Designing a nanobody against a Cytophagales nucleoside deaminase

The target is a nucleoside deaminase from Cytophagales bacteria, possibly a single domain of the full protein. The site combines hydrophobic strand residues with neighboring loops bearing aspartates and the start of a helix.

Target sequence: MDRHEEFMNRCRELAGQAAQTGNTPVGAVVVRDGVIIGEGQEATHPGNDITCHAEVEAIRDAVRRLGGMKLSDCILYTTHEPCILCSYVIRHHRFGLIVFEIAVPSVGGLTSPYPILTATDIPVWGPPPLVIQLKRG

Starting nanobody: EVQLVESGGGLVQAGGSLRLFCAASGFTPSFPIDAWLRQAPGKRREWVALIDSGGSTLYADSVKDRFTISRDNAKNTVSLQMNSLKPEDTAIYFCARQPRGVGWLWGQGTQVTVSS

A model of the two together, with the target as the first chain:
């Protein structure tokens, strides 16, 4: 219980750092066995690279540290519901669990009309993760 | 082949308690992450409780302070203690357990019915 809140607090810190650089305040961490193995914050600006979402950045960091592509033993914590882009990346890395706070019903992979995060009809993606929204204010 | 079997479901009056169990058949690896989910009639499956490798727990708001997930490593089981049950807790309850390096394994489900 306290460990999940600690990881989410780290995501909130990273989100604050993103805001200080003119980016959307989104932060994410990749955790395996209770250890943060990747961190990311929204970094679209100044490089104008729309793929630099917090979740993708955290995953890139984790992949560099692990040297592998399969993150099925990992938990992704993020301040915001992963969008379509991030959901695609999450599915290809085979994450087991996604934890987020703030829903994004326009383009989110769980709560929008585009439920990519939980889709079961794309065999190359394998089984979906569990996806959990923490509603603590 | 690993199979998960839920038990402990049944009919109970509102305000009552039940304890659900989930066991793995045969020789199984450890399960670093375990969860309970439920599906009420006509509704989507929703998560209820989760316990990670370090024993840290998460609960859905609707069950917080009433339900407790716990793990028995010696028996390789996960359980869900359900107290102060309400009619809206009526559902099929599923255990989900994640072995290392693979996707989630699911049980067949056990019915919990809470009468008013």
């Amino acid at each position: 219980m306290d460990r999940h809140e600690e990881f989410m607090n780290r995501c909130r810190e990273l989100a604050g750092q993103a805001a200080q650089t003119g980016n959307t305040p989104v932060g994410a961490v990749v955790v395996r066995d209770g250890v943060i193995i990747g961190e990311g914050q929204e970094a679209t600006h100044p490089g104008n690279d729309i793929t630099c979402h917090a979740e993708v950045e955290a995953i890139r960091d984790a992949v560099r540290r692990l040297g592998g592509m399969k993150l099925s033993d990992c938990i992704l914590y993020t301040t915001h519901e992963p969008c379509i882009l991030c959901s695609y990346v999450i599915r290809h890395h085979r994450f087991g669990l996604i934890v987020f706070e703030i829903a994004v019903p326009s383009v989110g992979g769980l709560t929008s009309p585009y439920p990519i995060l939980t889709a079961t009809d794309i065999p190359v993606w394998g089984p979906p993760p569990l996806v959990i929204q923490l509603k603590r204010g | 082949e690993v199979q998960l079997v839920e038990s402990g479901g049944g009919l109970v009056q509102a305000g009552g308690s039940l304890r659900l169990f989930c066991a793995a058949s045969g020789f199984t690896p450890s399960f670093p992450i375990d969860a309970w989910l439920r599906q009420a009639p006509g509704k989507r499956r929703e998560w209820v409780a989760l316990i990670d490798s370090g024993g840290s727990t998460l609960y859905a708001d609707s069950v917080k302070d009433r339900f407790t997930i716990s793990r028995d490593n010696a028996k390789n089981t996960v359980s869900l203690q359900m107290n102060s049950l309400k009619p809206e807790d009526t559902a099929i309850y599923f255990c989900a357990r994640q072995p290392r390096g693979v996707g989630w394994l699911w049980g067949q489900g056990t019915q919990v019915t809470v009468s008013s």

Residues are numbered sequentially along each chain. All structures and binding changes here come from computer prediction, not lab measurement.

At the start, the binder's Ile33, Leu37, Trp47, Leu50, Leu58, Trp104 and Trp106 cover a hydrophobic patch formed by target Ile75, Leu97, Leu130, Ile132 and Leu134. Of the three binding loops, or CDRs, CDR2 meets target His4, while CDR3 reaches target Asp33, Ser72 and Asp73. Each step mutates the best design so far, called the baseline.

Problem: Ser53Gln/Ser56Val replaces two CDR2 serines. Ser53 grazes target Asp33, and Ser56 grazes target Arg3 and His4. Should we expect a downgrade from the baseline?

Solution: Yes, a predicted downgrade, so the baseline stays. The variant cannot be placed reliably on the target. Larger side chains may fit poorly here, but there are no dependable contacts to show it.

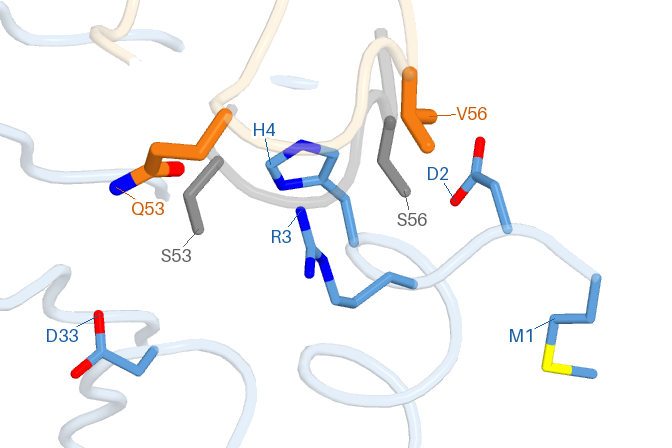
Ser53Gln/Ser56Val near target Arg3, His4 and Asp33, with old side chains in gray, new ones in orange and target residues in blue. The close-ups each come from a single predicted structure, whose polar contacts are dashed; the text counts only contacts that most of the models share.

Problem: Pro32Ile/Gly54Phe changes a CDR1 and a CDR2 residue, neither in consistent contact with the target. Which is predicted to bind more strongly, variant or baseline?

Solution: The variant, which becomes the baseline. Ile32 rests against target Asp73, and Phe54 against target Arg3, Asp33 and Gly34. Binder Ile33 also gains target Leu97, while Trp104 loses its packing against target Gly96. The larger side chains probably cover surface that proline and glycine could not reach.

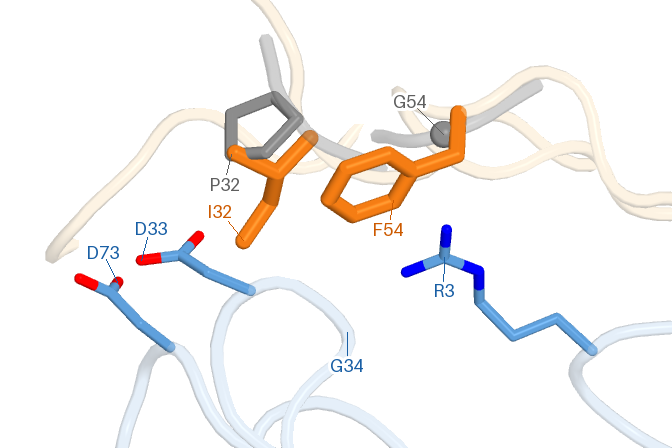
Pro32Ile/Gly54Phe with target Arg3, Asp33, Gly34 and Asp73.

Problem: Asp52Gly/Ser56Pro alters CDR2, where Asp52 brushes target His4 and Ser56 brushes target Asp2, Arg3 and His4. Does the variant retain less affinity than the baseline?

Solution: Yes, far less is predicted, and it is dropped. No trustworthy binding arrangement emerges. A flexible glycine and a constrained proline could reshape the loop, though either alone might be responsible.

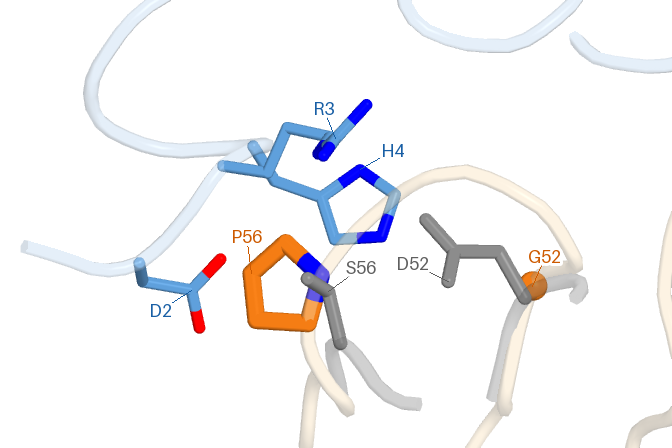
Asp52Gly/Ser56Pro laid onto the earlier design's pose, beside target Asp2, Arg3 and His4.

Problem: Val102Arg puts a positive charge at a CDR3 position with no lasting target contact. If we can only afford variants that improve binding, does it qualify?

Solution: It qualifies; predicted binding goes up, and Arg102 is kept. It only skims target Ser72, and binder Arg100 stops packing against target Asp73. Extra positive charge may suit this aspartate-bearing loop, but the contacts do not explain the gain.

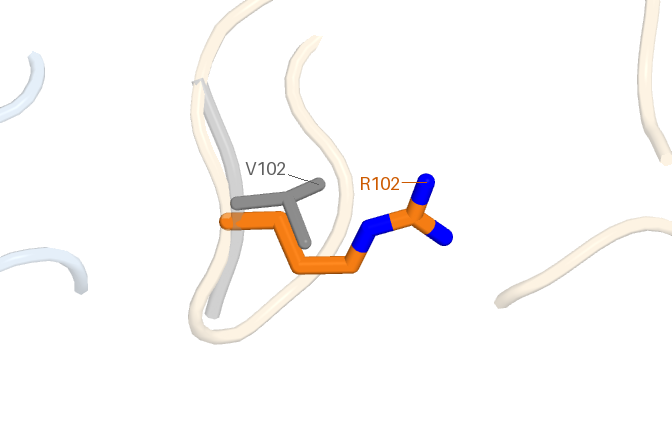
Val102Arg, with no target residue close enough to draw.

Problem: Ile32Pro restores the CDR1 proline in place of an isoleucine that leans on target Asp73. Is this a downgrade?

Solution: Yes, modelled binding weakens, so Ile32 stays. Proline loses the contact, which suggests that isoleucine's reach toward the target loop is useful in itself.

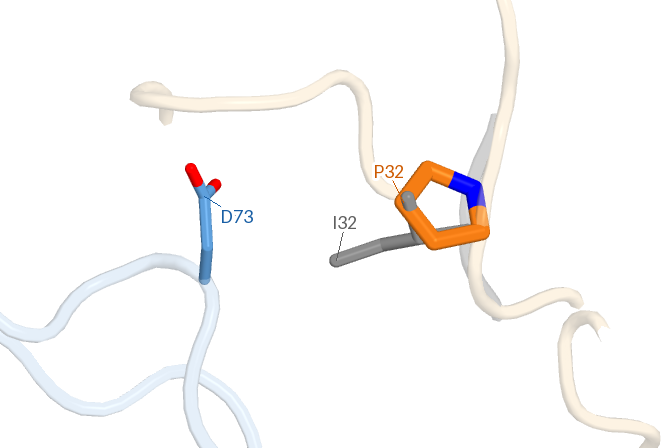
Ile32Pro beside target Asp73.

Problem: Leu58Tyr/Arg100Gln changes two loops. In CDR2, Leu58 sits against target His4 and Leu134. In CDR3, Arg100 forms salt bridges with target Asp33 and Asp73, though it lies near the like charge of target Arg32. Which binds more strongly, variant or baseline?

Solution: The baseline, by a wide predicted margin, so it stands. The variant finds no convincing position on the target. Glutamine cannot form salt bridges, and tyrosine may crowd the leucine's space, but this step cannot separate the two.

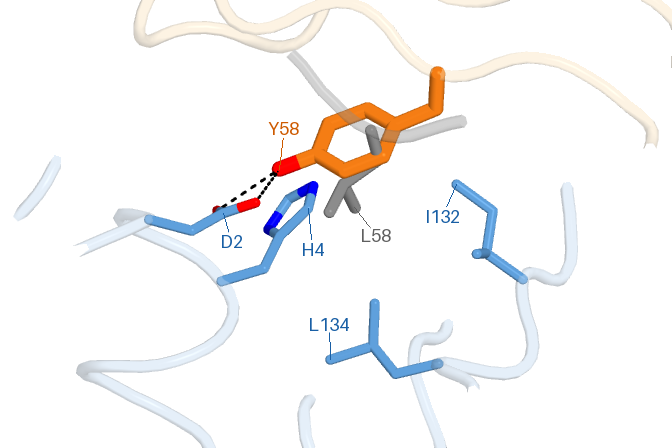
Leu58Tyr with target Asp2, His4, Ile132 and Leu134.

Problem: Arg100Gly removes the CDR3 side chain that bridges target Asp33 and Asp73. Does this variant hold less affinity than the baseline?

Solution: Yes, its computed affinity is much lower, and arginine stays. Gly100 has no stable contact, and neighboring Gly101 loses its backbone hydrogen bond to target Asp73. Arginine probably both pairs with the acids and steadies the loop, outweighing any repulsion from target Arg32.

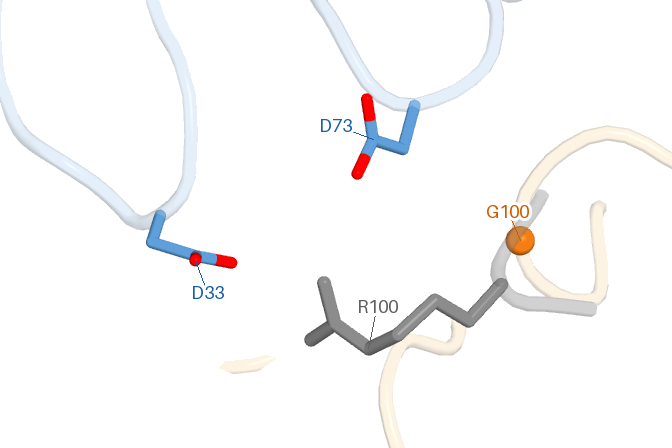
Arg100Gly with target Asp33 and Asp73.

Problem: Ile33Phe/Gly55Asp replaces a CDR1 isoleucine lying against target Ile75 and Leu97, and a CDR2 glycine with no regular contact. Does it make the cut as an improvement?

Solution: It does; predicted binding rises, and both mutations join the baseline. Phe33 keeps the isoleucine's partners and adds target Gly96, while binder Arg100 again packs against target Asp73. Asp55 does not engage the target. The ring plausibly fills the hydrophobic patch better, although an indirect effect of Asp55 cannot be excluded.

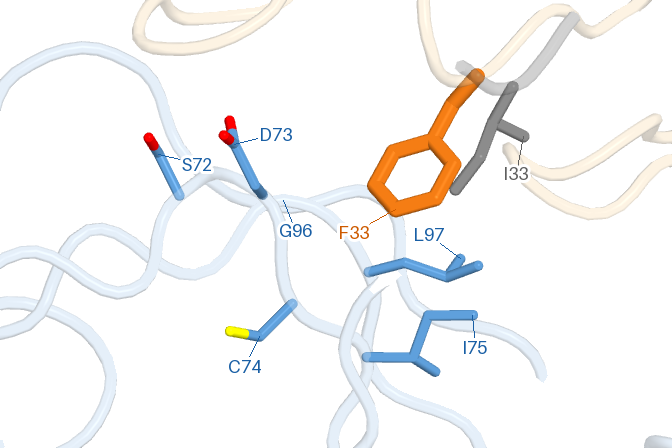
Ile33Phe among target residues including Asp73, Ile75, Gly96 and Leu97.

Problem: Ile32Pro/Phe54Gly returns two binder positions to their starting residues. Ile32 currently touches target Asp73, and Phe54 covers target Asp33 and Gly34. Should this count as a downgrade?

Solution: Yes, a large one in the prediction, and it is discarded. Both positions lose their contacts, and binder Trp104 loses target Pro129, although Phe33 picks up target Asp73. The drop exceeds that of Ile32Pro alone on an earlier baseline, suggesting that Phe54 contributes too.

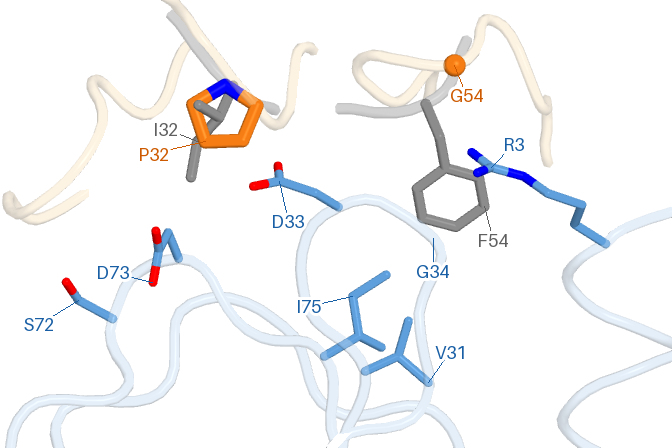
Ile32Pro/Phe54Gly with target residues including Asp33, Gly34 and Asp73.

Problem: Pro99Ala replaces a CDR3 proline that has no persistent target contact. How does the variant compare with the baseline?

Solution: The baseline is predicted to bind more strongly and is retained. Ala99 just reaches target Asp73, but binder Phe33 loses target Gly96 and Trp104 loses target Pro129. Proline may help by holding the loop in a shape that positions other residues.

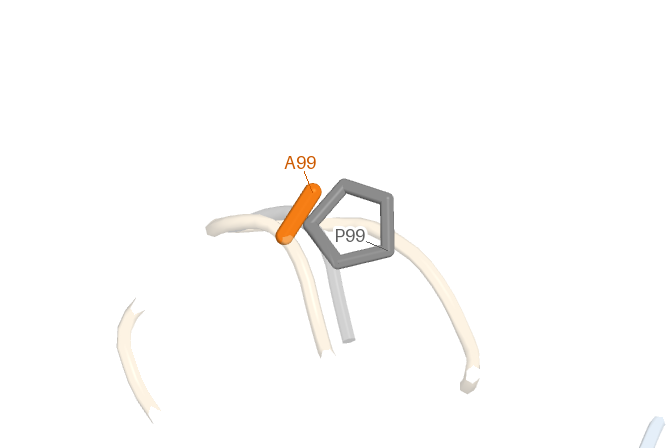
Pro99Ala, with no target residue near enough to show.

Problem: Ser30Asp adds a negative charge in CDR1, where the serine has no settled target partner. Does the variant retain less affinity?

Solution: No, its predicted affinity is about the same, and the baseline is unchanged. Asp30 finds no partner either, which may explain the tolerance. Binder Trp47 loses contact with target Leu134 at no evident cost.

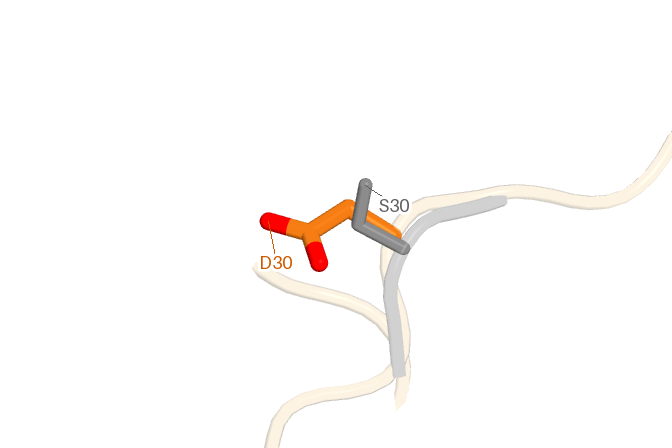
Ser30Asp, with no target residue within drawing range.

Problem: Phe33Tyr/Gln98His alters the CDR1 ring resting on target Ile75, Gly96 and Leu97, and the CDR3 glutamine that hydrogen bonds to the backbone of target Ser72. Does it qualify as an improvement?

Solution: It doesn't; modelled binding goes down, and neither mutation is kept. His98 preserves the hydrogen bond. Tyr33 gains one to the backbone of target Asp73 but loses target Gly96, and binder Arg100 loses both its packing and its salt bridge with Asp73. The new hydroxyl may disturb that pairing, though this step alone cannot assign the blame.

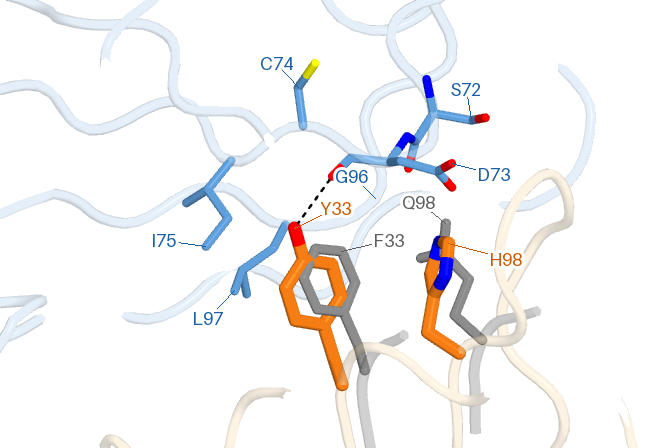
Phe33Tyr/Gln98His with target residues including Ser72, Asp73, Ile75, Gly96 and Leu97.

Problem: Thr28Pro/Gln98His changes a CDR1 threonine without a regular target contact, along with the glutamine bonded to target Ser72. Is it a downgrade from the baseline?

Solution: No, the prediction is essentially a lateral move, so the baseline stays. Pro28 remains unengaged, and His98 keeps the backbone bond. Binder Arg100 loses its packing against target Asp73 but retains the salt bridge, which may be the more important interaction.

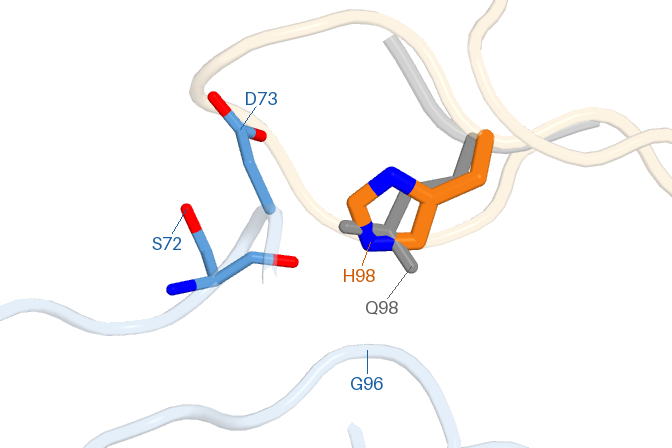
Gln98His with target Ser72, Asp73 and Gly96.

Problem: Thr57Val/Arg100Pro replaces a CDR2 threonine that lightly touches target His4, and the CDR3 arginine paired with target Asp33 and Asp73. Which is stronger, variant or baseline?

Solution: The baseline is predicted to bind far more strongly and remains in place. Val57 touches target His4 just as lightly, Pro100 merely grazes target Asp73, and binder Trp104 loses target Pro129. Given the Arg100Gly result, the missing salt bridges are the likeliest cause.

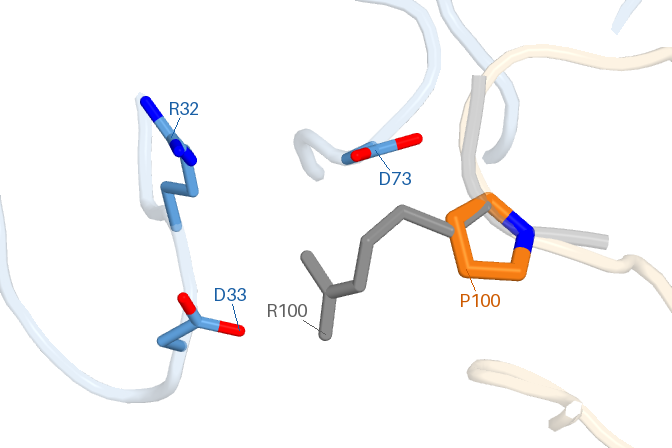
Arg100Pro with target Arg32, Asp33 and Asp73.

Problem: Gln98His now comes alone, replacing the binder glutamine bonded to the backbone of target Ser72. Is any affinity lost?

Solution: No, computed affinity is about the same, and Gln98 stays. Histidine makes the same bond, although binder Arg100 again loses its packing against target Asp73. This points to Phe33Tyr, alone or in combination with the histidine, as the source of that pair's decline.

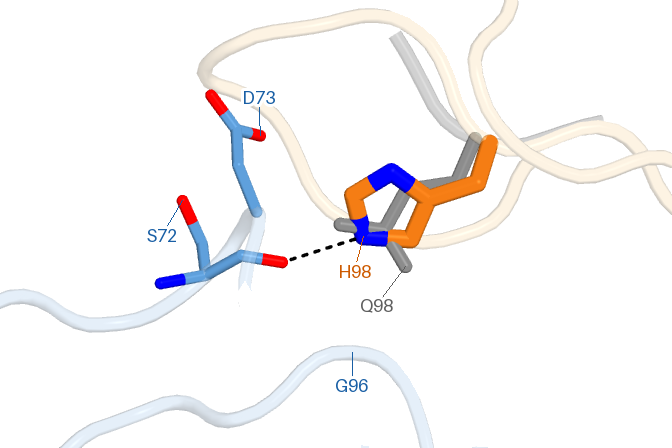
Gln98His beside target Ser72, Asp73 and Gly96.

Problem: Asp34Ser removes a charge from a CDR1 position with no sustained target contact. Does it earn a place as an improvement?

Solution: It doesn't; predicted binding is flat, and the baseline stands. Ser34 likewise stays clear of the target, and the loss of packing between binder Arg100 and target Asp73 again seems to matter little.

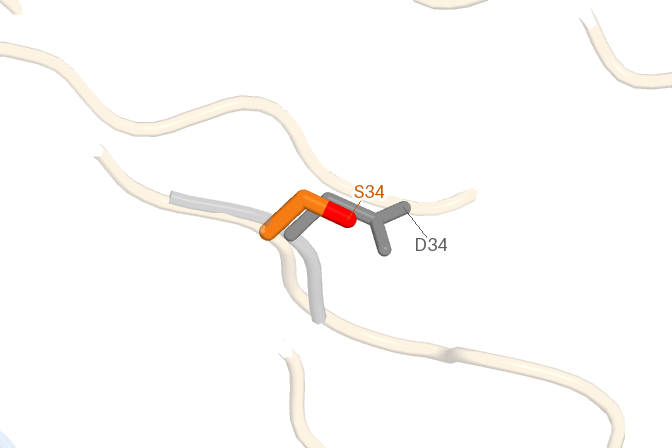
Asp34Ser, with no target residue close enough to appear.

The best design overall carries Pro32Ile/Ile33Phe/Gly54Phe/Gly55Asp/Val102Arg. It is predicted to bind far better than the starting nanobody, and its interface is modelled with confidence.

Final sequence: EVQLVESGGGLVQAGGSLRLFCAASGFTPSFIFDAWLRQAPGKRREWVALIDSFDSTLYADSVKDRFTISRDNAKNTVSLQMNSLKPEDTAIYFCARQPRGRGWLWGQGTQVTVSS

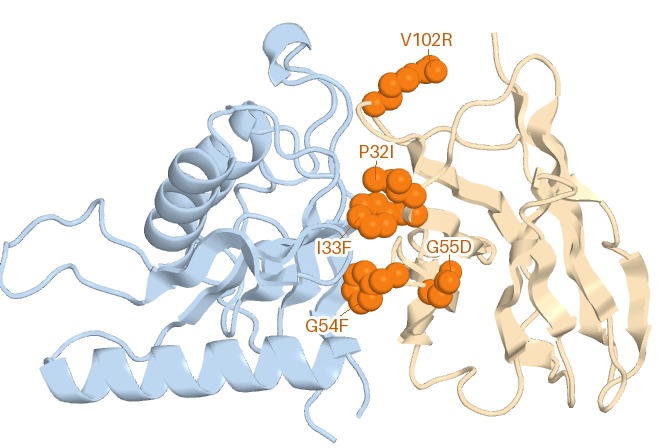
The final complex, with the target in pale blue, the binder in pale orange and the side chains that differ from the start as orange spheres.

For this target, the predictions favor arginine at binder position 100, pairing with target Asp33 and Asp73. Around it, binder Gly101 hydrogen bonds through backbone to target Lys70 and Asp73, and either glutamine or histidine at 98 bonds to target Ser72. Proline is preferred to alanine at 99, and arginine to valine at 102, despite little direct contact.

They also favor substantial hydrophobic side chains on the binder: isoleucine at 32 against target Asp73 and, judging from paired mutations, phenylalanine at 33 over target Ile75, Gly96 and Leu97, and at 54 over target Asp33 and Gly34. Binder Trp47, Leu50, Leu58 and Trp104 complete the hydrophobic cover, while Asp52 and Ser53 hydrogen bond to target His4 and Asp33 respectively, though none of these is tested alone.

The predictions argue most clearly against replacing binder Arg100 or stripping the contacts at 32 and 54. More tentatively, they disfavor tyrosine at 33 and the paired CDR2 mutations Ser53Gln/Ser56Val and Asp52Gly/Ser56Pro. The binder they favor covers the hydrophobic strands while keeping an arginine paired with both loop aspartates.